The target was a bacterial IS3 family transposase.

Target sequence: MQASKFAEAQKAFILKQVEEGTSVAEICRKAGIGQSTYFAWRKKYGGLLPDEMRRLKQLEDENARLKRNLADLTLDRQMVQGVVRREL

Starting minibinder sequence: SELEEILKKLEAALLAVINSNQALINSGEEALKKINDRVESGEITPEERGEEAARVKDEVEKKRQAYLNEFMALKKEHPKTLKELAAELAAS

The two are predicted to dock like this:
């Protein structure tokens, strides 16, 4: 497989045509790539469309923020537990 | 104590949201990739890929929102932060 000359957004657009019903052979012909290149992109980018990739990234970013909130919550709970144990 | 139970409930609910979000991210990606494999094998058409993918996306969003709603409801019922609760307990 040769080094790709396509930007990531161009690859995502090419891969998106599957959702629109275009055959893989036609997609490859129009993009000027071999089918092996198409399937390598599909494997690397997971067959996810650009909007799907963006949404999953949004969920990952939200989860990172929630993990920070959990860490703060855990520290607060440990503080409360320490106080309760000392008063007993 | 009642305060310890509230704190454990809030912590458990937030952890459930986090774990559920991570599982939904992973399973959503895996489900979409499996749908693509079925298109390649000829089990389903590219048109059917679009329909099945939409159902996966919708299910992920519905489940995610349900977990967030549950946590937000608990947080709304217990508006004090755990830090504020800890300070209140320490002062008693």
């Amino acid at each position: 497989m040769q080094a790709s000359k396509f930007a990531e957004a161009q690859k995502a657009f090419i891969l998106k045509q599957v959702e629109e019903g275009t055959s893989v052979a036609e997609i490859c012909r129009k993009a000027g790539i071999g089918q092996s290149t198409y399937f390598a992109w599909r494997k690397k980018y997971g067959g996810l469309l650009p909007d799907e990739m963006r949404r999953l990234k949004q969920l990952e970013d939200e989860n990172a923020r929630l993990k920070r909130n959990l860490a703060d919550l855990t520290l607060d709970r440990q503080m409360v537990q320490g106080v309760v144990r000392r008063e007993l | 104590s009642e305060l310890e139970e509230i704190l454990k409930k809030l912590e458990a609910a937030l952890l459930a949201v986090i774990n559920s979000n991570q599982a939904l991210i992973n399973s959503g990606e895996e489900a979409l990739k499996k749908i693509n494999d079925r298109v390649e094998s000829g089990e389903i058409t590219p048109e059917e890929r679009g329909e099945e993918a939409a159902r996966v996306k919708d299910e992920v969003e519905k489940k995610r929102q349900a977990y967030l709603n549950e946590f937000m409801a608990l947080k709304k019922e217990h508006p004090k932060t755990l830090k504020e609760l800890a300070a209140e307990l320490a002062a008693s």

All structures and binding outcomes described here were computed, and none was measured.

## Round 1: N36S

The N36S variant was predicted to bind the target about as well as the starting design. The substitution shortened a polar side chain in the binder's first helix. Neither version could be placed reliably on the target, so there were no contacts to compare, and the starting design remained the current lead.

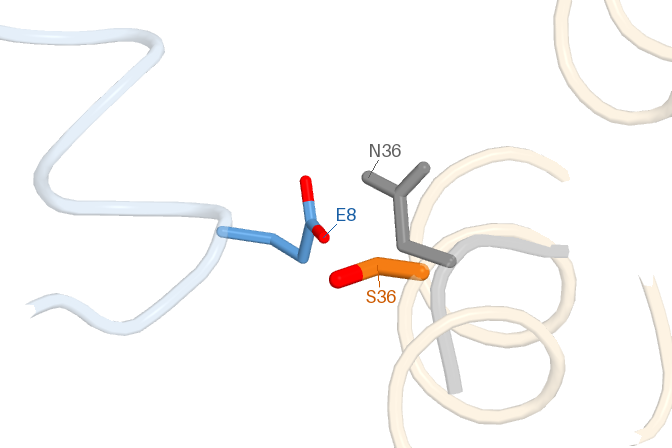
N36S near target Glu8, with the old binder overlaid on the new pose, the old side chain in gray, the new one in orange and the target in blue. These views use one predicted model apiece and draw its polar contacts as dashes; some don't hold up in repeat predictions, and the text doesn't count them.

## Round 2: E29Y

Under E29Y, predicted affinity for the target went up. The binder, previously uncertain in its placement, now took a defined position, with Tyr29 of its first helix resting against target Leu48, Glu52 and Leu56. A large, uncharged side chain plausibly suited these leucines better than glutamate, which might also have been repelled by Glu52. This variant became the current lead.

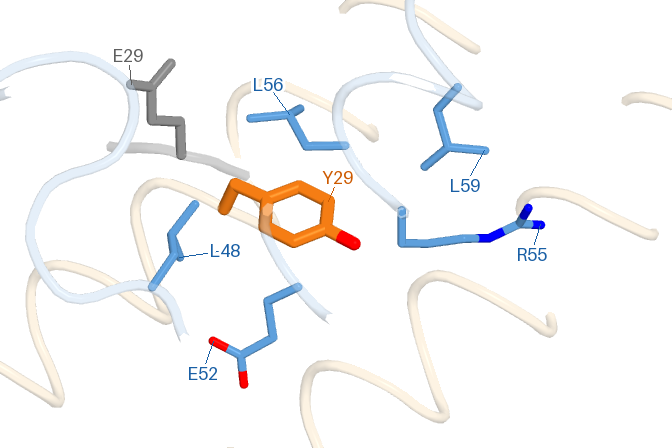
E29Y beside target Leu48, Glu52, Arg55, Leu56 and Leu59.

## Round 3: I18W

I18W was evaluated for its effect on binding, and the computed call was neutral. Like isoleucine, tryptophan at this first-helix position lay against target Leu66, Lys67 and Leu70 and formed a hydrogen bond with Asn63. Binder Leu68 and Phe71 gained packing, while Glu11 lost its packing against target Arg77. Isoleucine apparently covered the patch adequately, and it was retained.

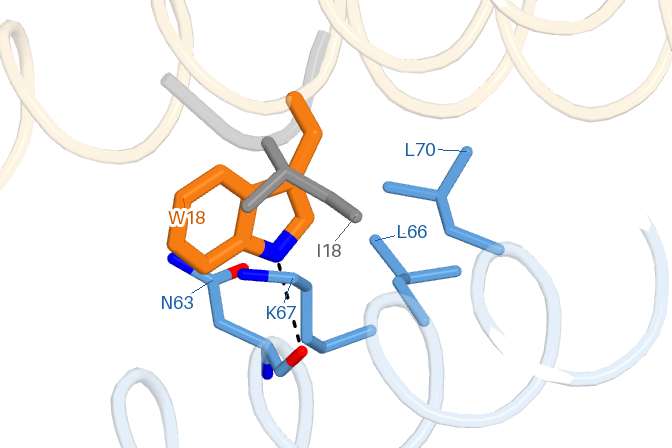
I18W with target Asn63, Leu66, Lys67 and Leu70.

## Round 4: L15P

Adding L15P to the binder was expected to make binding weaker. Both leucine and proline touched target Leu70, so the contacts alone did not explain the decline. Proline cannot donate a backbone hydrogen bond and may have distorted the first helix where it ran along the target. The current lead kept Leu15.

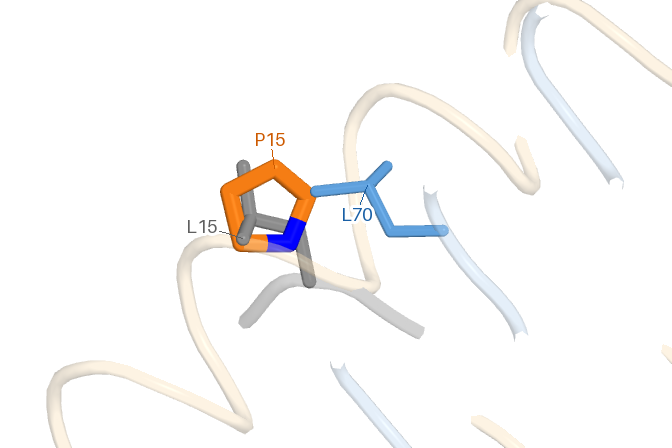
L15P next to target Leu70.

## Round 5: K57Q

With K57Q, the modelled hold of the binder on the target tightened. Lys57, in the binder's second helix, had formed a salt bridge with target Glu52, whereas Gln57 leaned against target Arg55. Binder Asn36 gained a hydrogen bond to the backbone of target Gly47, and binder Arg64 no longer sat close to the like-charged Arg55.

Reduced crowding of positive charges may have helped. That explanation was incomplete, since binder Glu61 also lost its salbridge to target Arg55, and binder Gln22 its hydrogen bond to target Asn63. K57Q was carried forward.

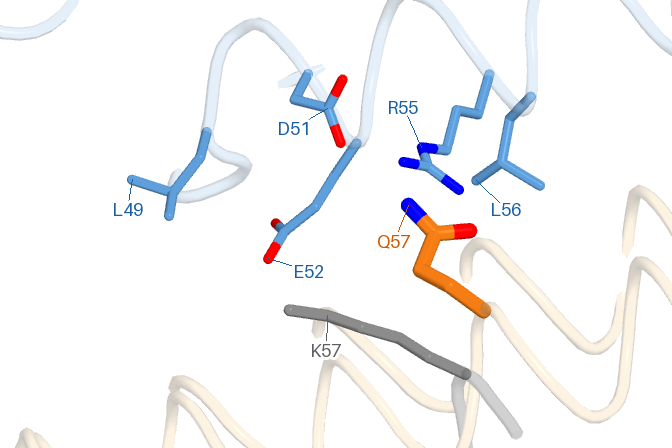
K57Q with target Leu49, Asp51, Glu52, Arg55 and Leu56.

## Round 6: L7P

The L7P variant was predicted to bind about as well as the current lead. Proline preserved leucine's contact with target Arg77, while binder Glu4 shifted its packing from target Gln81 to Val84. Position 7 lay nearer the start of the helix than position 15, which may have made proline easier to accommodate. The substitution was not adopted.

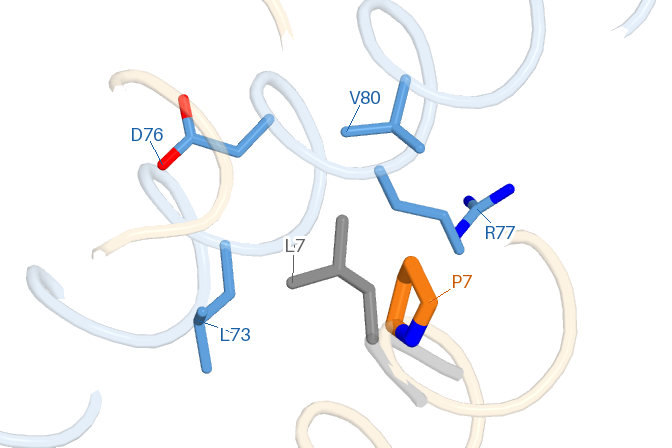
L7P near target Leu73, Asp76, Arg77 and Val80.

## Round 7: N21Y

Under N21Y, computed affinity rose. Asn21, in the binder's first helix, had touched target Leu59 and hydrogen-bonded to Asn63. Tyrosine stayed in contact with both, extended to target Glu62 and Leu66, and made its hydrogen bond with Glu62 instead. A broad ring with a polar tip seemed well matched to this mixture of leucines and polar residues. N21Y joined the current lead.

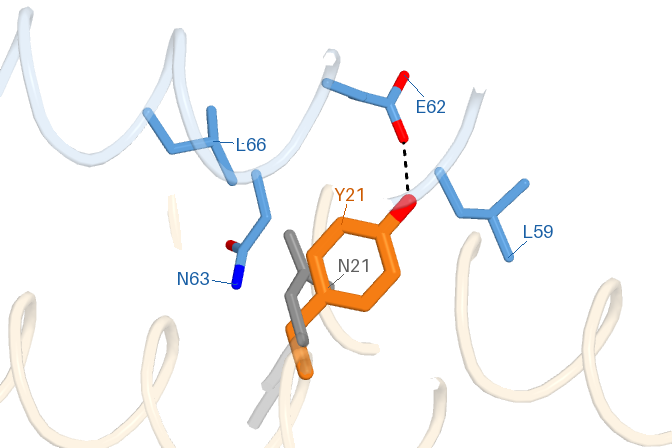
N21Y among target Leu59, Glu62, Asn63 and Leu66.

## Round 8: L85M

For L85M, the predicted effect on binding was neutral. Leu85, late in the binder's second helix, had rested on target Val80. Methionine only grazed that valine, and binder Leu82 lost its contact with it. This end of the interface appeared to tolerate looser packing, and Leu85 stayed.

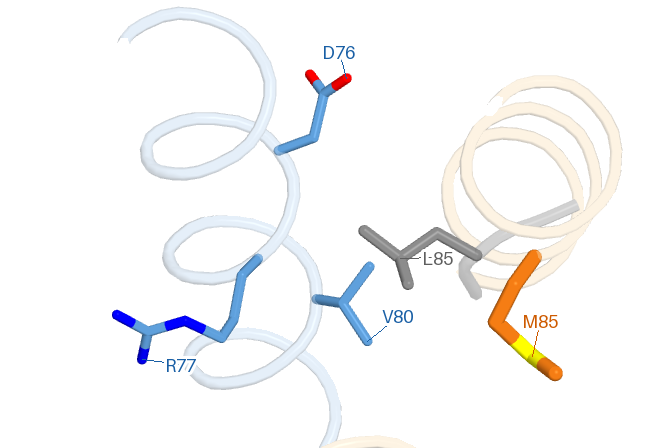
L85M with target Asp76, Arg77 and Val80.

## Round 9: Y21R

Introducing Y21R was expected to weaken binding. Arginine formed a salt bridge with target Glu62 and still reached Leu66, but gave up tyrosine's packing against Leu59 and Asn63. Elsewhere, binder Glu4 lost a salt bridge with target Arg85. The new charge pair probably could not replace the ring's wider coverage, and the current lead kept Tyr21.

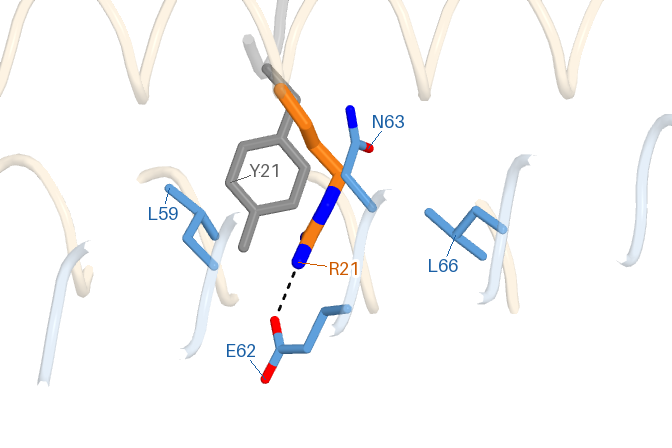
Y21R among target Leu59, Glu62, Asn63 and Leu66.

## Round 10: L68Y+M72L

With L68Y+M72L, the binder's predicted hold was essentially unchanged. In the second helix, Tyr68 met the same target residues as Leu68 had, Glu62 and Leu66. Binder Met72 had only brushed target Leu66, and Leu72 found no consistent partner. Neither substitution reached a new part of the target, and the pair was set aside.

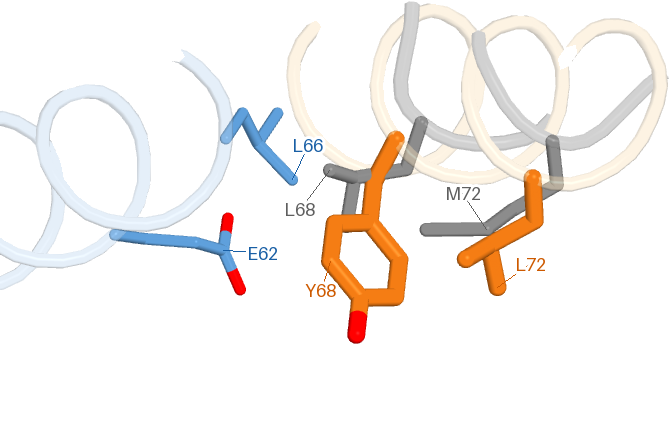
L68Y+M72L beside target Glu62 and Leu66.

## Round 11: L32V

The L32V variant and the current lead were predicted to bind about equally. Binder Leu32, in the first helix, had touched target Leu48 and Glu52, while the shorter valine reached only Leu48. Its neighbors may have compensated, as binder Tyr29 picked up Glu52 and binder Lys33 picked up Leu48. Leu32 was retained.

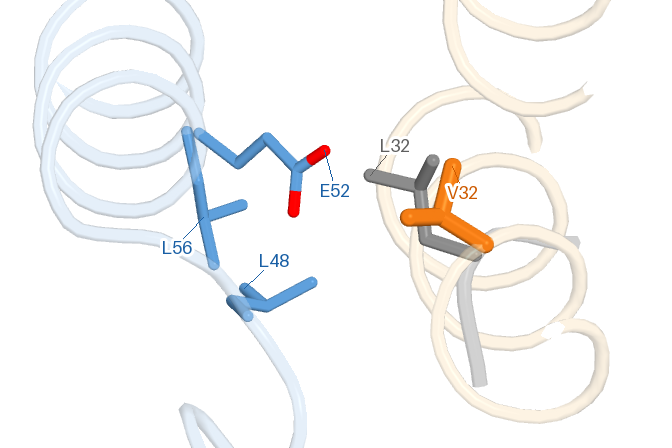
L32V with target Leu48, Glu52 and Leu56.

## Round 12: L14M+Y29M

Under L14M+Y29M, modelled affinity held steady. Binder Met14 kept leucine's contact with target Leu70 and added Leu73. Binder Met29 still met target Lys44 and Leu56, but lacked tyrosine's contacts with Tyr45, Leu48 and Glu60, including the hydrogen bond to Glu60.

Methionine may have been an adequate nonpolar replacement, or a gain at one position may have offset a loss at the other. The paired change could not distinguish these possibilities, and neither substitution was kept.

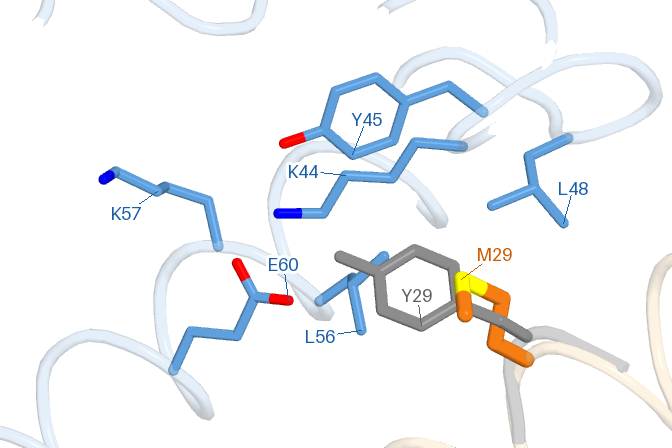
Y29M with target Lys44, Tyr45, Leu48, Leu56, Lys57 and Glu60.

## Round 13: R64A

When R64A was evaluated, the computed verdict on binding was neutral. Binder Arg64, in the second helix, had formed a salt bridge with target Glu62 but also lay near the positive Arg55. Alanine removed both the attraction and the repulsion while still touching target Leu59, and binder Asp58 gained a salt bridge to target Arg55. These effects may have roughly cancelled. The current lead kept Arg64.

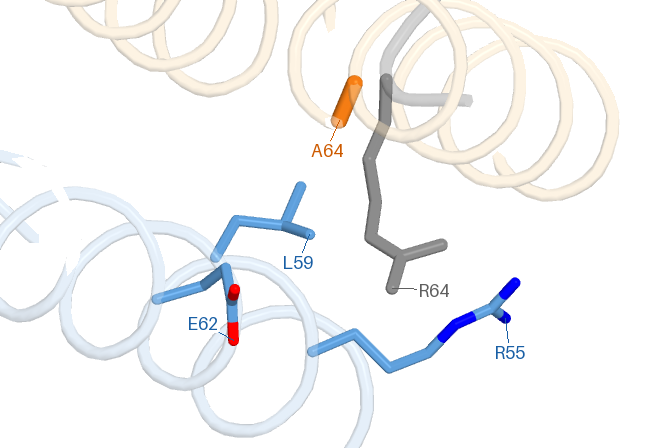
R64A near target Arg55, Leu59 and Glu62.

## Round 14: E11P+Y21L

Adding E11P+Y21L was predicted to make binding far weaker. The binder no longer had a reliable placement on the target. Its Glu11 had touched target Leu70, hydrogen-bonded to Thr74 and formed a salt bridge with Arg77, while its Tyr21 had covered the patch around target Glu62.

Neither new side chain could supply those polar bonds, and proline may also have disrupted the first helix. The loss could not be assigned to either substitution alone, and both were discarded.

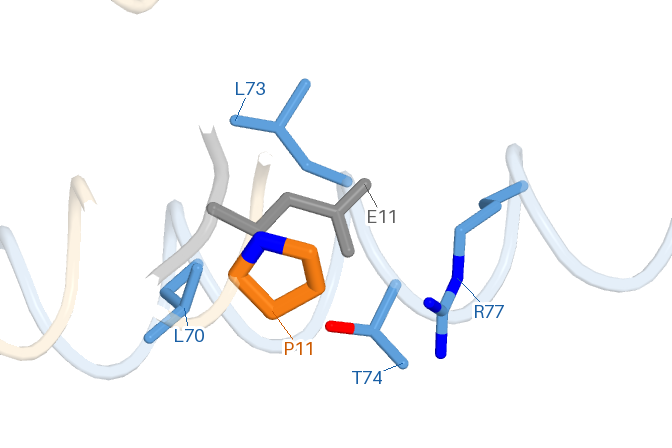
E11P with target Leu70, Leu73, Thr74 and Arg77.

## Round 15: A86L

With A86L, the computed hold on the target stayed about the same. Binder Ala86, near the end of the second helix, had lightly touched target Val80 and Val84. Leucine settled against target Val83, but binder Leu82 lost contact with Val80. This looked like an exchange of one nonpolar contact for another, and Ala86 remained.

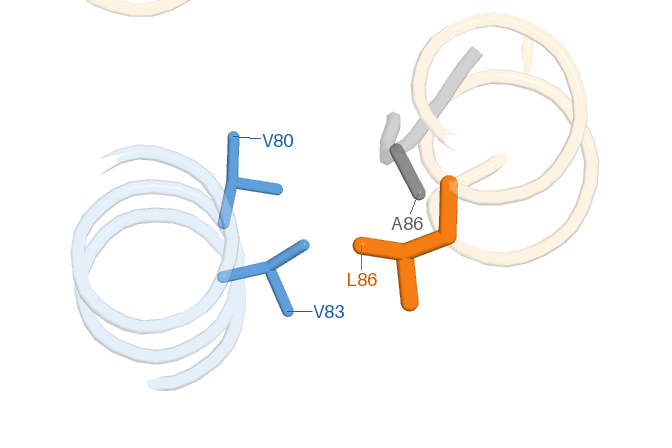
A86L beside target Val80 and Val83.

## Round 16: E5A+T81V

The E5A+T81V variant was predicted to bind the target better. Neither position, one in each binder helix, made lasting contact with the target before or after. Elsewhere, binder Leu82 and Leu89 gained packing against target Arg77 and Val84, respectively, while binder Glu4, Asn36 and Lys75 lost polar interactions.

The contacts offered no clear explanation. An indirect effect on helix stability or positioning was possible, although neither substitution could be credited separately. Both entered the current lead.

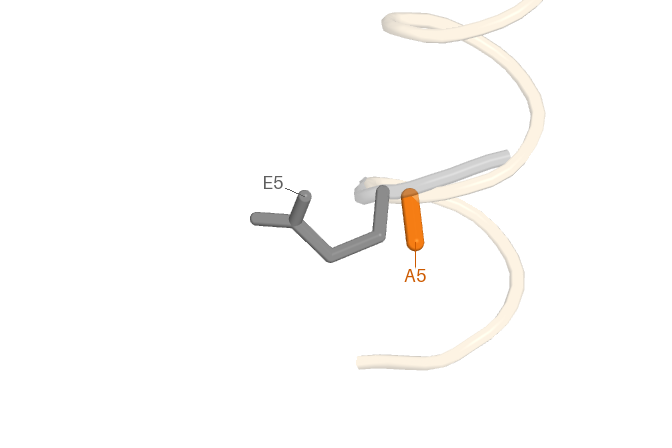
E5A, with no target residue close enough to be drawn.

## The resulting design

The best design overall carried E5A+N21Y+E29Y+K57Q+T81V. It had a confidently modelled interface and was predicted to bind far better than the starting design.

Final sequence: SELEAILKKLEAALLAVINSYQALINSGYEALKKINDRVESGEITPEERGEEAARVQDEVEKKRQAYLNEFMALKKEHPKVLKELAAELAAS

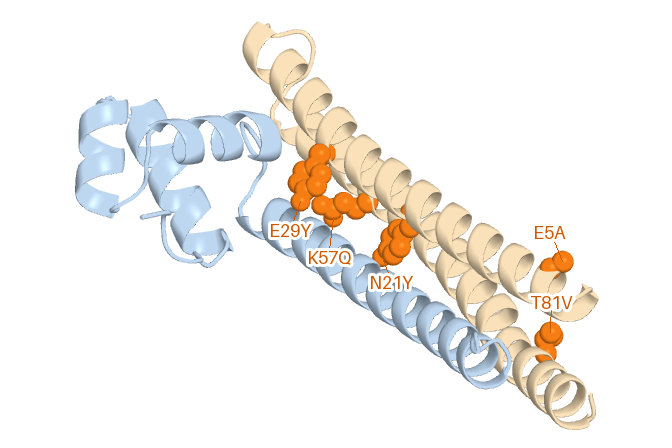
The final complex, with the target in pale blue, the binder in pale orange and side chains that differ from the start as orange spheres.

The predictions favored a binder that covered the target's helical stripe of Leu56, Leu59, Leu66 and Leu70 with nonpolar surface. Binder Leu14, Leu15, Ile18, Tyr21, Ile25 and Tyr29 supplied much of it, supported by Leu68 and Phe71 from the second helix. At position 21, tyrosine was preferred to asparagine or arginine. Position 29 favored a large, uncharged side chain over glutamate, with methionine tolerated when accompanied by L14M.

Complementary charges bordered this stripe: binder Glu11 and Glu61 paired with target Arg77 and Arg55, and binder Arg49 and Arg64 with target Glu52 and Glu62. Yet Arg64 was replaceable, and glutamine was preferred to a salt-bridging lysine at binder position 57.

Extra bulk that reached only the same target residues brought no evident benefit. The predictions argued against trading broad packing for a salt bridge at position 21, and against placing proline well inside the first helix, as at position 15.